The target is a DUF1036 domain-containing protein from Streptomyces, possibly a single domain of it.

Target sequence: MLQYLNSCPFMVSVAIMRHTPNCPDGGDWTKEGWWNIPPGGSAIAYDGDLGAVYPWWCDYVMGGGVVWPGSGIYRYLTLRRFRWCEWTSSSDAFQANMYLFNVDGAADQTWNIVP

Starting nanobody, numbered sequentially along the chain: QVQLQESGGGLVQAGGSLRLSCAASERLDNNYIVGWFRQGPGKEREFAAAIVFVIDHAYYADSVKGRFTISRDNDKNTVYLQMNSLKPDDTAVYYCAAVELLFLDLPTEEDDYDYWGQGTQVTVSS

This is the structural model for those sequences.
């Protein structure tokens, strides 16, 4: 599973982008938001064996008036709830700099979100 | 206790421009959304524009897109509404409003906003 822990004193919100070949609206990735995680809380963003899926992922984390750094993977997201193919956008979308990571064959990955 | 004060209203001819200011009594951190609503004669208060501070993202009602621009001054607790190509239908009391971004959405309803100014009158003559 892909899990996020919120060690911040404020709520954080997480979006992910997962490899999904032949996404119906185009591209090979699905982006989805939002997991809203209260202070000291956690969320499971993907409930499956990470070793059974493509190991590269992206995320986007914001909360408490900050945005966590990205790695130059730019996608349009919305502040509404969404589940979109990677290039899908809307009239209320903003460009997000997403963070690229690899789960390196692990079955589980936990990210600890700190201030 | 955030207090908001609008200024810059007045009388202007159709096709003209005005810039409204919204000053906050204290610095609003990046976890705020600040917006503008308006209420025309005999009408309900309606959303016009807002800016999400943390991502510097502005969004607008369809009736003002392309004519109005919302911005903020990072060094001052002030949000601006630049109104261009004004029409008589833009005549209204303009209200500044603010809310903390506690969960992700795009607030466009007056009940979404917690803090309100007293309003400034804009009158566009034909």
């Amino acid at each position: 599973m892909l899990q996020y822990l919120n060690s911040c004193p404020f709520m954080v919100s997480v979006a992910i982008m997962r490899h999904t070949p032949n996404c119906p609206d185009g591209g090979d990735w699905t982006k989805e938001g939002w997991w809203n995680i209260p202070p000291g809380g956690s969320a499971i963003a993907y409930d499956g064996d990470l070793g059974a899926v493509y190991p590269w992922w992206c995320d986007y984390v914001m909360g408490g008036g900050v945005v966590w750094p990205g790695s130059g993977i730019y996608r349009y997201l919305t502040l509404r709830r969404f589940r979109w193919c990677e290039w899908t956008s809307s009239s209320d979308a903003f460009q997000a700099n997403m963070y690229l990571f690899n789960v390196d064959g692990a079955a589980d990955q936990t990210w600890n979100i700190v201030p | 206790q955030v207090q908001l004060q609008e200024s810059g209203g007045g009388l202007v001819q159709a096709g003209g421009s005005l810039r409204l200011s919204c000053a906050a009594s204290e610095r609003l951190d990046n976890n705020y959304i600040v917006g503008w609503f308006r209420q025309g004669p005999g009408k309900e208060r309606e959303f016009a524009a807002a800016i999400v501070f943390v991502i510097d993202h502005a969004y607008y009602a369809d009736s003002v897109k392309g004519r109005f621009t919302i911005s903020r001054d990072n060094d001052k607790n002030t949000v601006y509404l630049q109104m261009n190509s004004l029409k008589p239908d833009d005549t209204a009391v303009y209200y500044c409003a603010a809310v903390e971004l506690l969960f992700l959405d795009l607030p466009t309803e007056e009940d979404d906003y917690d803090y309100w100014g007293q309003g400034t009158q804009v009158t566009v003559s034909s």

The structures and binding outcomes that follow are all computed predictions, not measurements.

The first design changes Leu104 to Glu and Asp105 to Pro in the binder's CDR3, and it is predicted to bind worse than the starting sequence. Neither sequence has a reliable placement on the target, so contacts cannot explain the difference. The start remains the parent sequence, the best so far and the one that receives the next changes.

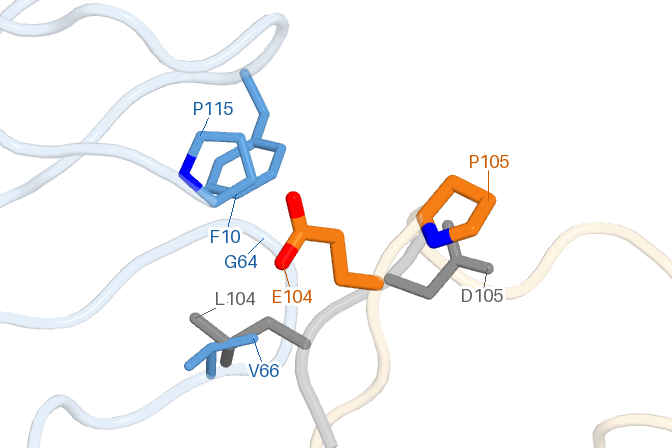
Leu104 to Glu and Asp105 to Pro near target Phe10, Gly64 and Val66, with the old binder laid onto the new pose, old side chains in gray, new ones in orange and target residues in blue. The close-ups each come from a single predicted structure, whose polar contacts are dashed; the discussion ignores those that don't recur across predictions.

Changing Asn31 to Thr in CDR1 and Leu106 to Val in CDR3 puts the design ahead in the prediction. The binder now takes up a defined position, with Thr31 against target Gly64 and Val106 just grazing target Leu79. Threonine's methyl group may suit the exposed backbone of a glycine, but neither change can be credited alone. Both enter the parent sequence.

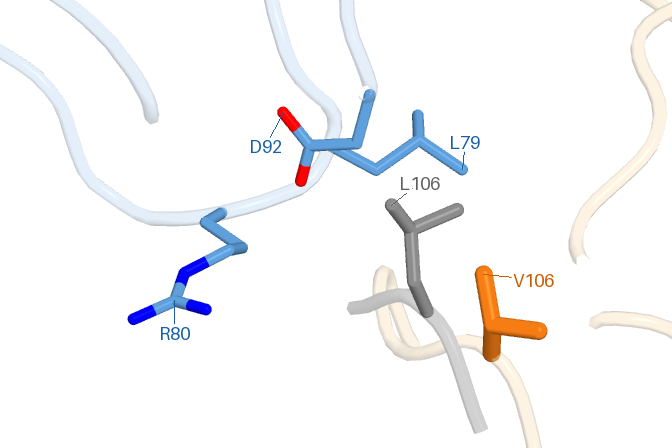
Leu106 to Val beside target Leu79, Arg80 and Asp92.

With Asn30 to Val in CDR1, the design is predicted to bind far worse. Asn30 rests against target Gly65 in the parent sequence, whereas the valine version has no dependable placement. A polar amide may suit this glycine loop better than a branched hydrocarbon, or valine may favor a different shape for CDR1.

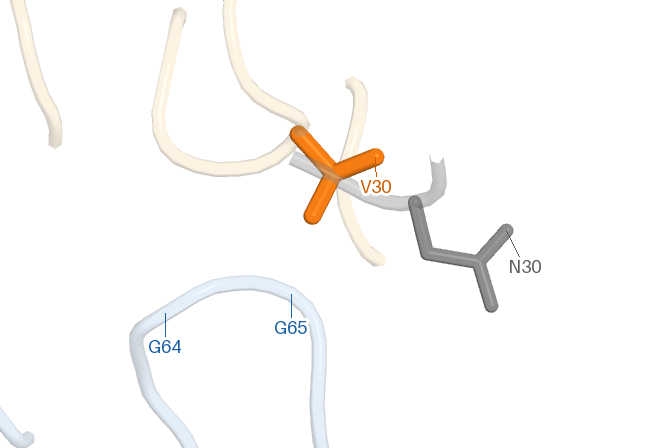
Asn30 to Val beside target Gly64 and Gly65.

His57 to Met in CDR2, together with Phe103 to Ala in CDR3, comes out behind in the prediction. His57 hydrogen bonds to the backbone of target Ala93 and lies against target Phe94, while Phe103 makes no consistent contact. After the changes the binding position is uncertain. Methionine is a poor substitute for histidine as a hydrogen bond partner, but Phe103 could also matter by supporting its own loop.

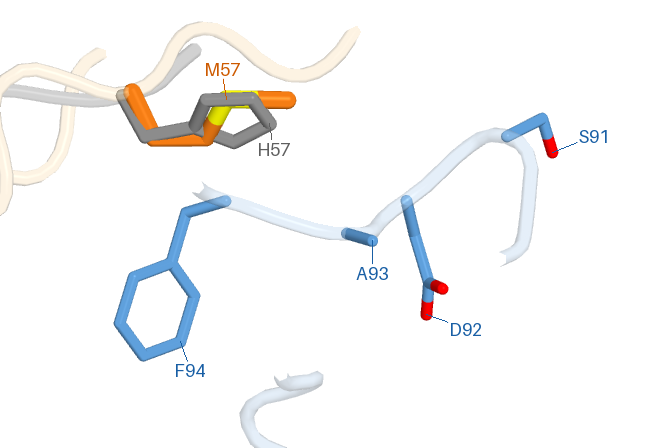
His57 to Met near target Asp92, Ala93 and Phe94.

The single CDR3 change Leu104 to Pro is predicted to bind far better, and this design becomes the parent sequence. Leucine contacts target Ser13, Trp34, Met62 and Leu79. Proline gives up Met62 and keeps the others, and the neighboring binder residue, Asp105, gains a main-chain hydrogen bond to the backbone of target Leu79. Proline's ring offers a compact nonpolar surface to the tryptophan and restricts backbone rotation, which plausibly holds CDR3 in the shape that this bond needs.

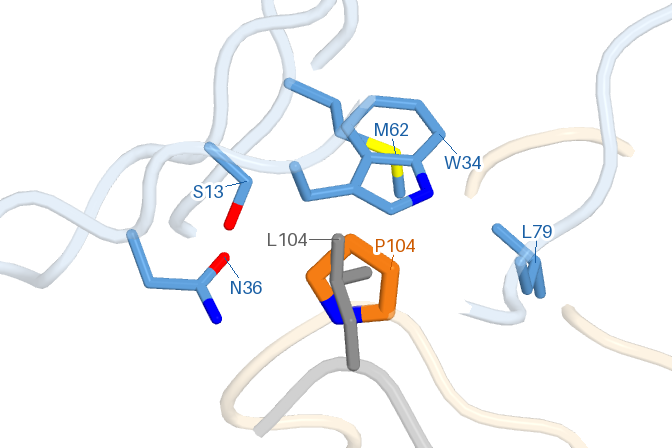
Leu104 to Pro among target Ser13, Trp34, Met62 and Leu79.

A design carrying Val54 to Asn in CDR2 and Pro104 to Trp falls far behind in the prediction. In the parent sequence, Val54 covers target Gly65 and Val66, and Pro104 sits against target Ser13, Trp34 and Leu79. The new design finds no settled position. Asparagine brings a polar group to a largely nonpolar contact and tryptophan replaces a small ring with a very large one, so either could be responsible.

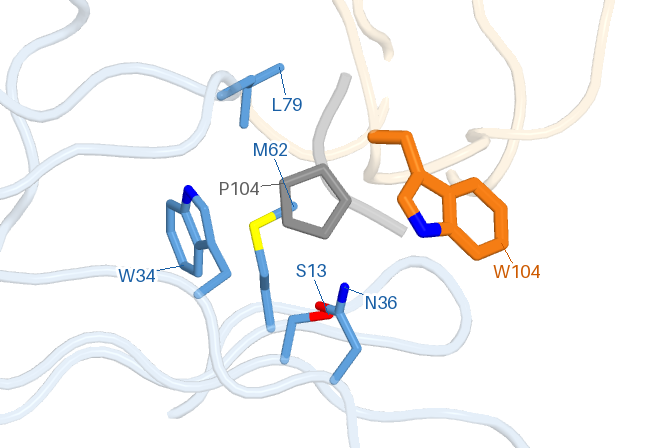
Pro104 to Trp, laid onto the parent's pose, with target Ser13, Trp34, Met62 and Leu79.

Predicted binding is also far worse for His57 to Tyr with Pro104 to Val. The binder can no longer be placed with confidence. Tyrosine is aromatic but longer than histidine, and may be unable to lie on target Phe94 while bonding to the Ala93 backbone. Valine is close to proline in size, so any harm it does probably has more to do with loop shape than with bulk.

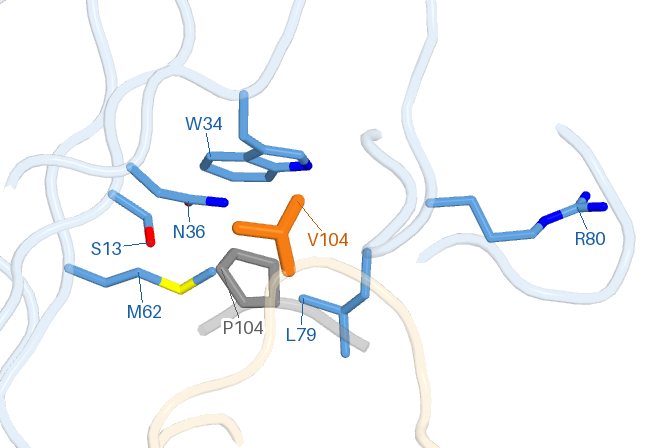
Pro104 to Val near target Ser13, Trp34, Leu79 and Arg80.

Asn30 to Leu in CDR1 and Leu102 to Phe in CDR3 leave the design far behind in the prediction. Asn30 contacts target Gly65 and Leu102 only brushes target Met11, and their replacements yield no reliable complex. The result agrees with the earlier valine in suggesting that position 30 dislikes an aliphatic side chain, although the phenylalanine may contribute.

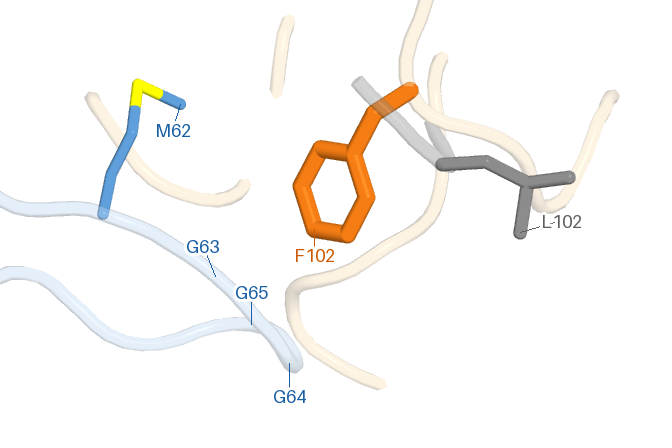
Leu102 to Phe, laid onto the parent's pose, with target Met62, Gly63, Gly64 and Gly65.

On its own, Val52 to Pro in CDR2 is predicted to bind far worse. Val52 presses against target Leu79, and with proline the binder loses its defined position. Both residues are small and nonpolar, but proline lacks a backbone NH and fits poorly in extended strands, so it may distort the base of CDR2.

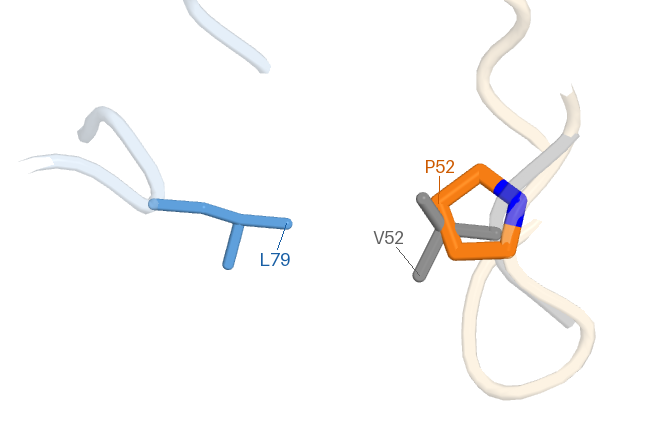
Val52 to Pro, laid onto the parent's pose, with target Leu79.

Combining Ile55 to Tyr in CDR2 with Asp105 to Leu gives a design that comes out far behind in the prediction. Ile55 spans target Leu79 and Phe94, and Asp105 bonds to the Leu79 backbone, but the new design's placement is too uncertain to assign contacts. Because the bond at 105 uses only main-chain atoms, crowding of the hydrophobic patch by tyrosine is a reasonable suspect, though it is not tested separately.

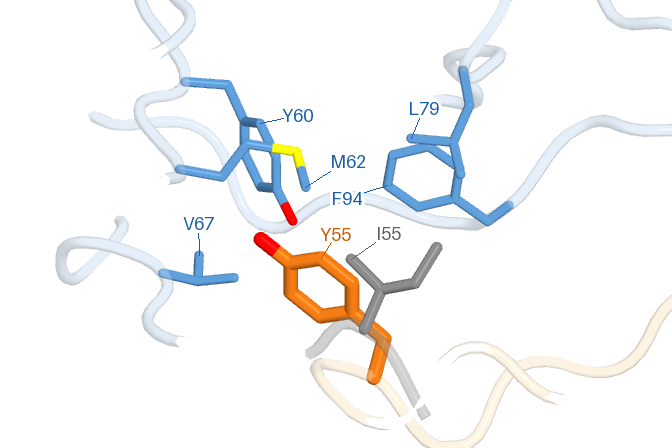
Ile55 to Tyr, laid onto the parent's pose, with target Tyr60, Val67, Leu79 and Phe94.

Asp105 to Ser and Val106 to Leu, adjacent in CDR3, are together predicted to bind better, and both join the parent sequence. Ser105 keeps the backbone bond to target Leu79. Val106 by now contacts target Arg80, while the longer leucine, a return to the starting residue, reaches Leu79 and Asp92 as well. Binder His57 moves its hydrogen bond from the backbone of target Ala93 to that of Asp92, and binder Tyr59 loses both its bond and its packing with Asp92. Leucine's broader coverage may explain the gain, but removing the charge at 105 could also help.

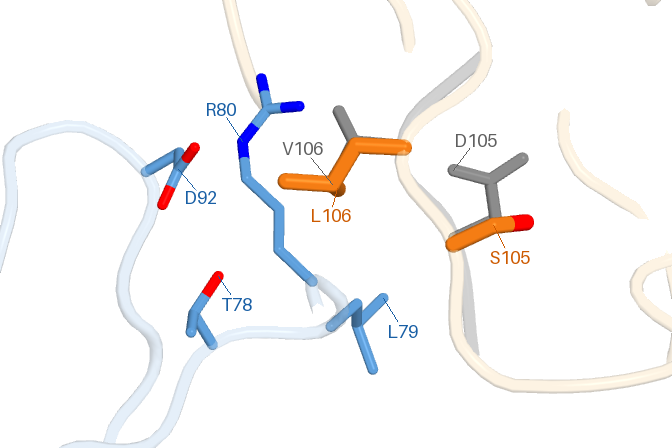
Asp105 to Ser and Val106 to Leu with target Thr78, Leu79, Arg80 and Asp92.

Val52 to Asn comes out far behind this new parent sequence in the prediction. The binder still has a defined position, but where valine sits against target Leu79, asparagine hardly reaches it. An amide is a poor partner for a leucine side chain. Taken with the proline result, this suggests that position 52 needs both a nonpolar surface and an ordinary backbone.

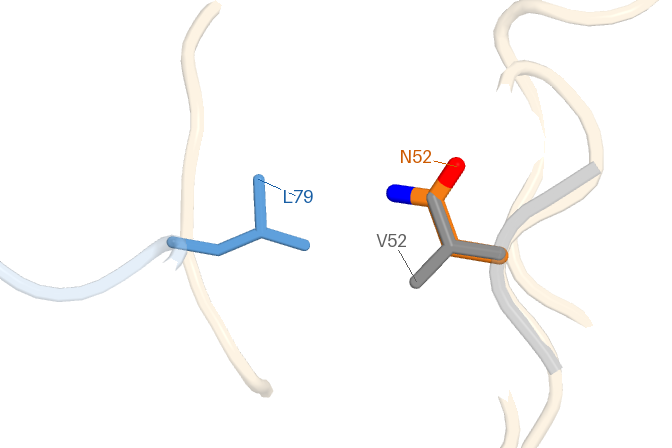
Val52 to Asn beside target Leu79.

The design with Thr31 to Leu and Ile55 to Tyr is predicted to bind far worse. Thr31 meets target Gly64 and Ile55 meets target Leu79 and Phe94, and with both enlarged no convincing placement emerges. Tyrosine at 55 has now fared badly alongside different partner changes, which strengthens the suspicion that it is too bulky without clearing Leu31.

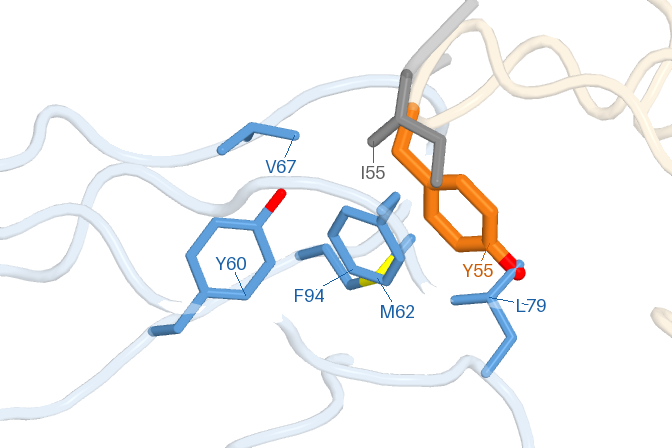
Ile55 to Tyr, laid onto the parent's pose, near target Tyr60, Met62, Leu79 and Phe94.

Changing Pro104 to Met and Ser105 to Val sets the design far behind in the prediction. Methionine retains proline's contacts and adds target Met62, but Val105 only skims target Leu79 and the backbone bond is gone. Binder His57 shifts its bond back to target Ala93, and binder Tyr59 settles against target Leu79 and Asp92. The added packing apparently cannot make up for losing the main-chain pairing.

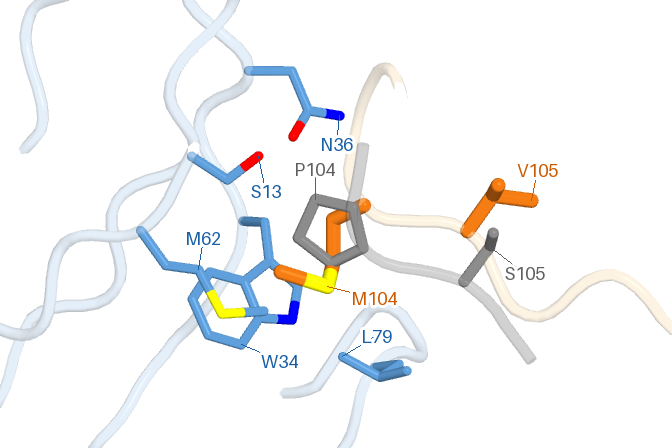
Pro104 to Met and Ser105 to Val with target Ser13, Trp34, Met62 and Leu79.

Ile55 to Lys paired with Pro104 to Phe is predicted to bind far worse. Both original residues touch target Leu79, with Ile55 also on target Phe94 and Pro104 on target Ser13 and Trp34. Without them the binder's position is unresolved. Lysine would bring a charge into a hydrophobic patch and phenylalanine removes proline's constraint, so both are plausible causes.

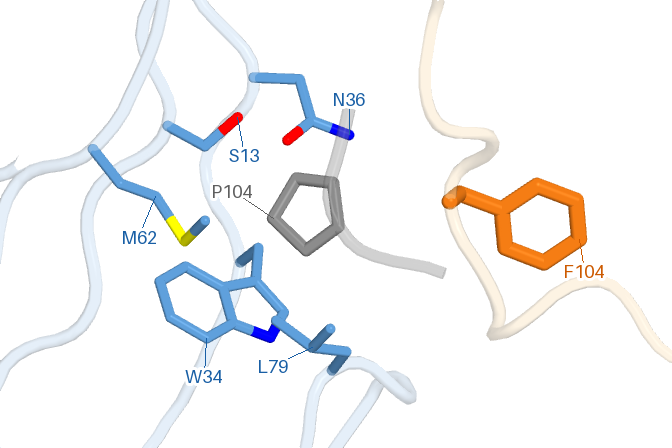
Pro104 to Phe, laid onto the parent's pose, with target Ser13, Trp34, Met62 and Leu79.

Made alone, Pro104 to Phe still comes out far behind in the prediction. Phenylalanine contacts target Ser13, Trp34 and Leu79 as proline does, and adds Met62, yet the unchanged binder Ser105 loses its backbone bond to Leu79. This ties the bond to the residue at 104. Leucine, methionine and phenylalanine all reach Met62 in designs that lack the bond, which suggests that proline's value lies in how it positions its neighbor.

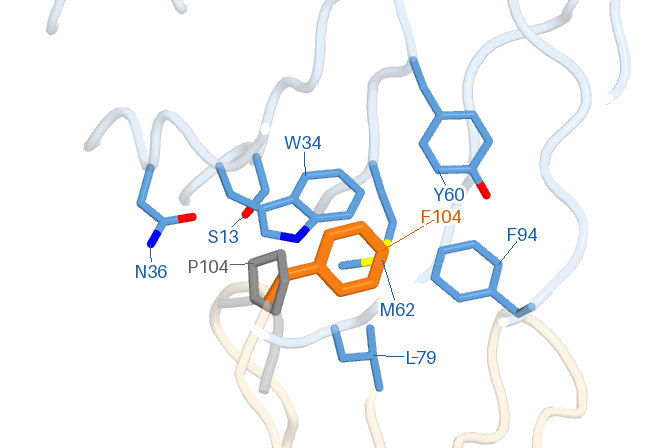
Pro104 to Phe among target Ser13, Trp34, Tyr60, Met62 and Leu79.

With His57 to Arg and Ser105 to Trp, the design is predicted to bind worse. Arginine stays on target Phe94 and bonds to the backbones of target Ser91 and Ala93 in place of Asp92, while Trp105 keeps the main-chain bond to target Leu79. Binder Tyr59 gains contact with Leu79 and Asp92, including a bond to the latter's backbone, but binder Leu106 comes away from target Leu79, Arg80 and Asp92. That loss may outweigh the new hydrogen bonds, and either change could cause it.

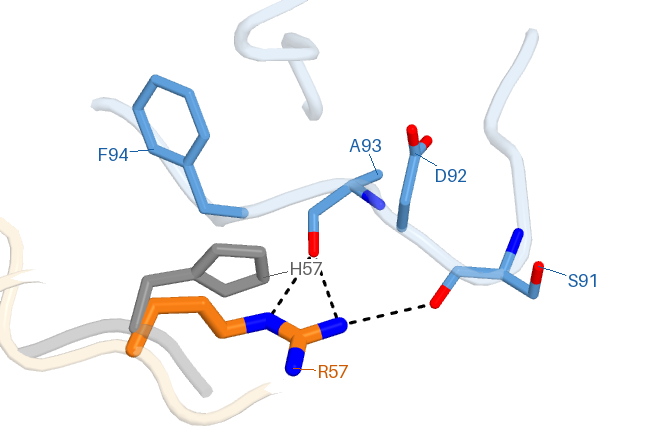
His57 to Arg with target Ser91, Asp92, Ala93 and Phe94.

The best design overall is the parent sequence formed by Asp105 to Ser and Val106 to Leu. With position 106 restored, it differs from the start by Asn31 to Thr, Leu104 to Pro and Asp105 to Ser. It is predicted to bind far better than the start, and its interface is modelled with confidence.

Final sequence: QVQLQESGGGLVQAGGSLRLSCAASERLDNTYIVGWFRQGPGKEREFAAAIVFVIDHAYYADSVKGRFTISRDNDKNTVYLQMNSLKPDDTAVYYCAAVELLFPSLPTEEDDYDYWGQGTQVTVSS

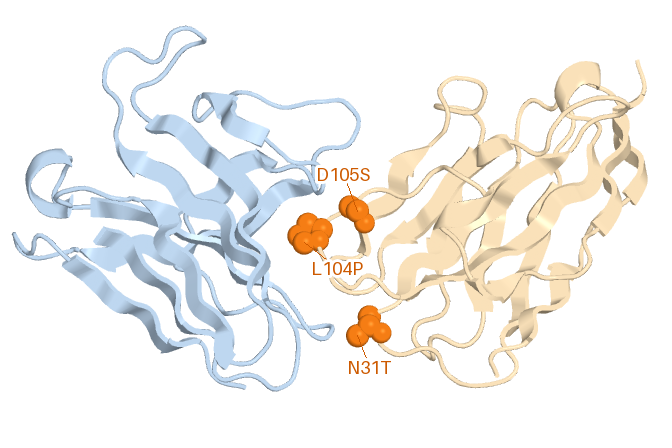
The whole final complex, with the target in pale blue, the binder in pale orange and side chains that differ from the start as orange spheres.

The predictions favor a binder that surrounds target Leu79 with compact nonpolar side chains and pairs with its backbone. In CDR3, the clearest preference is proline at 104, lying against target Ser13, Trp34 and Leu79 and apparently setting up the main-chain bond from 105. That bond survives with aspartate, serine or tryptophan at 105, but the favored combination is serine there with leucine at 106, which covers target Leu79, Arg80 and Asp92.

In CDR2, the predictions favor valine at 52 against target Leu79. They also support keeping Val54 on target Gly65 and Val66, Ile55 across target Leu79 and Phe94, and His57 on Phe94 with a hydrogen bond to the nearby backbone, although the evidence for these comes only from paired changes. In CDR1, the small polar Asn30 and Thr31 are the preferred partners for target Gly65 and Gly64.

The changes to avoid, on these predictions, are replacing Pro104, putting proline or asparagine at 52, and putting an aliphatic residue at 30, with bulk or charge at 55 also suspect. Extra contact with target Met62, or new hydrogen bonds around target Asp92, bring no predicted benefit in designs that give up the backbone pairing with Leu79 or the packing of binder Leu106.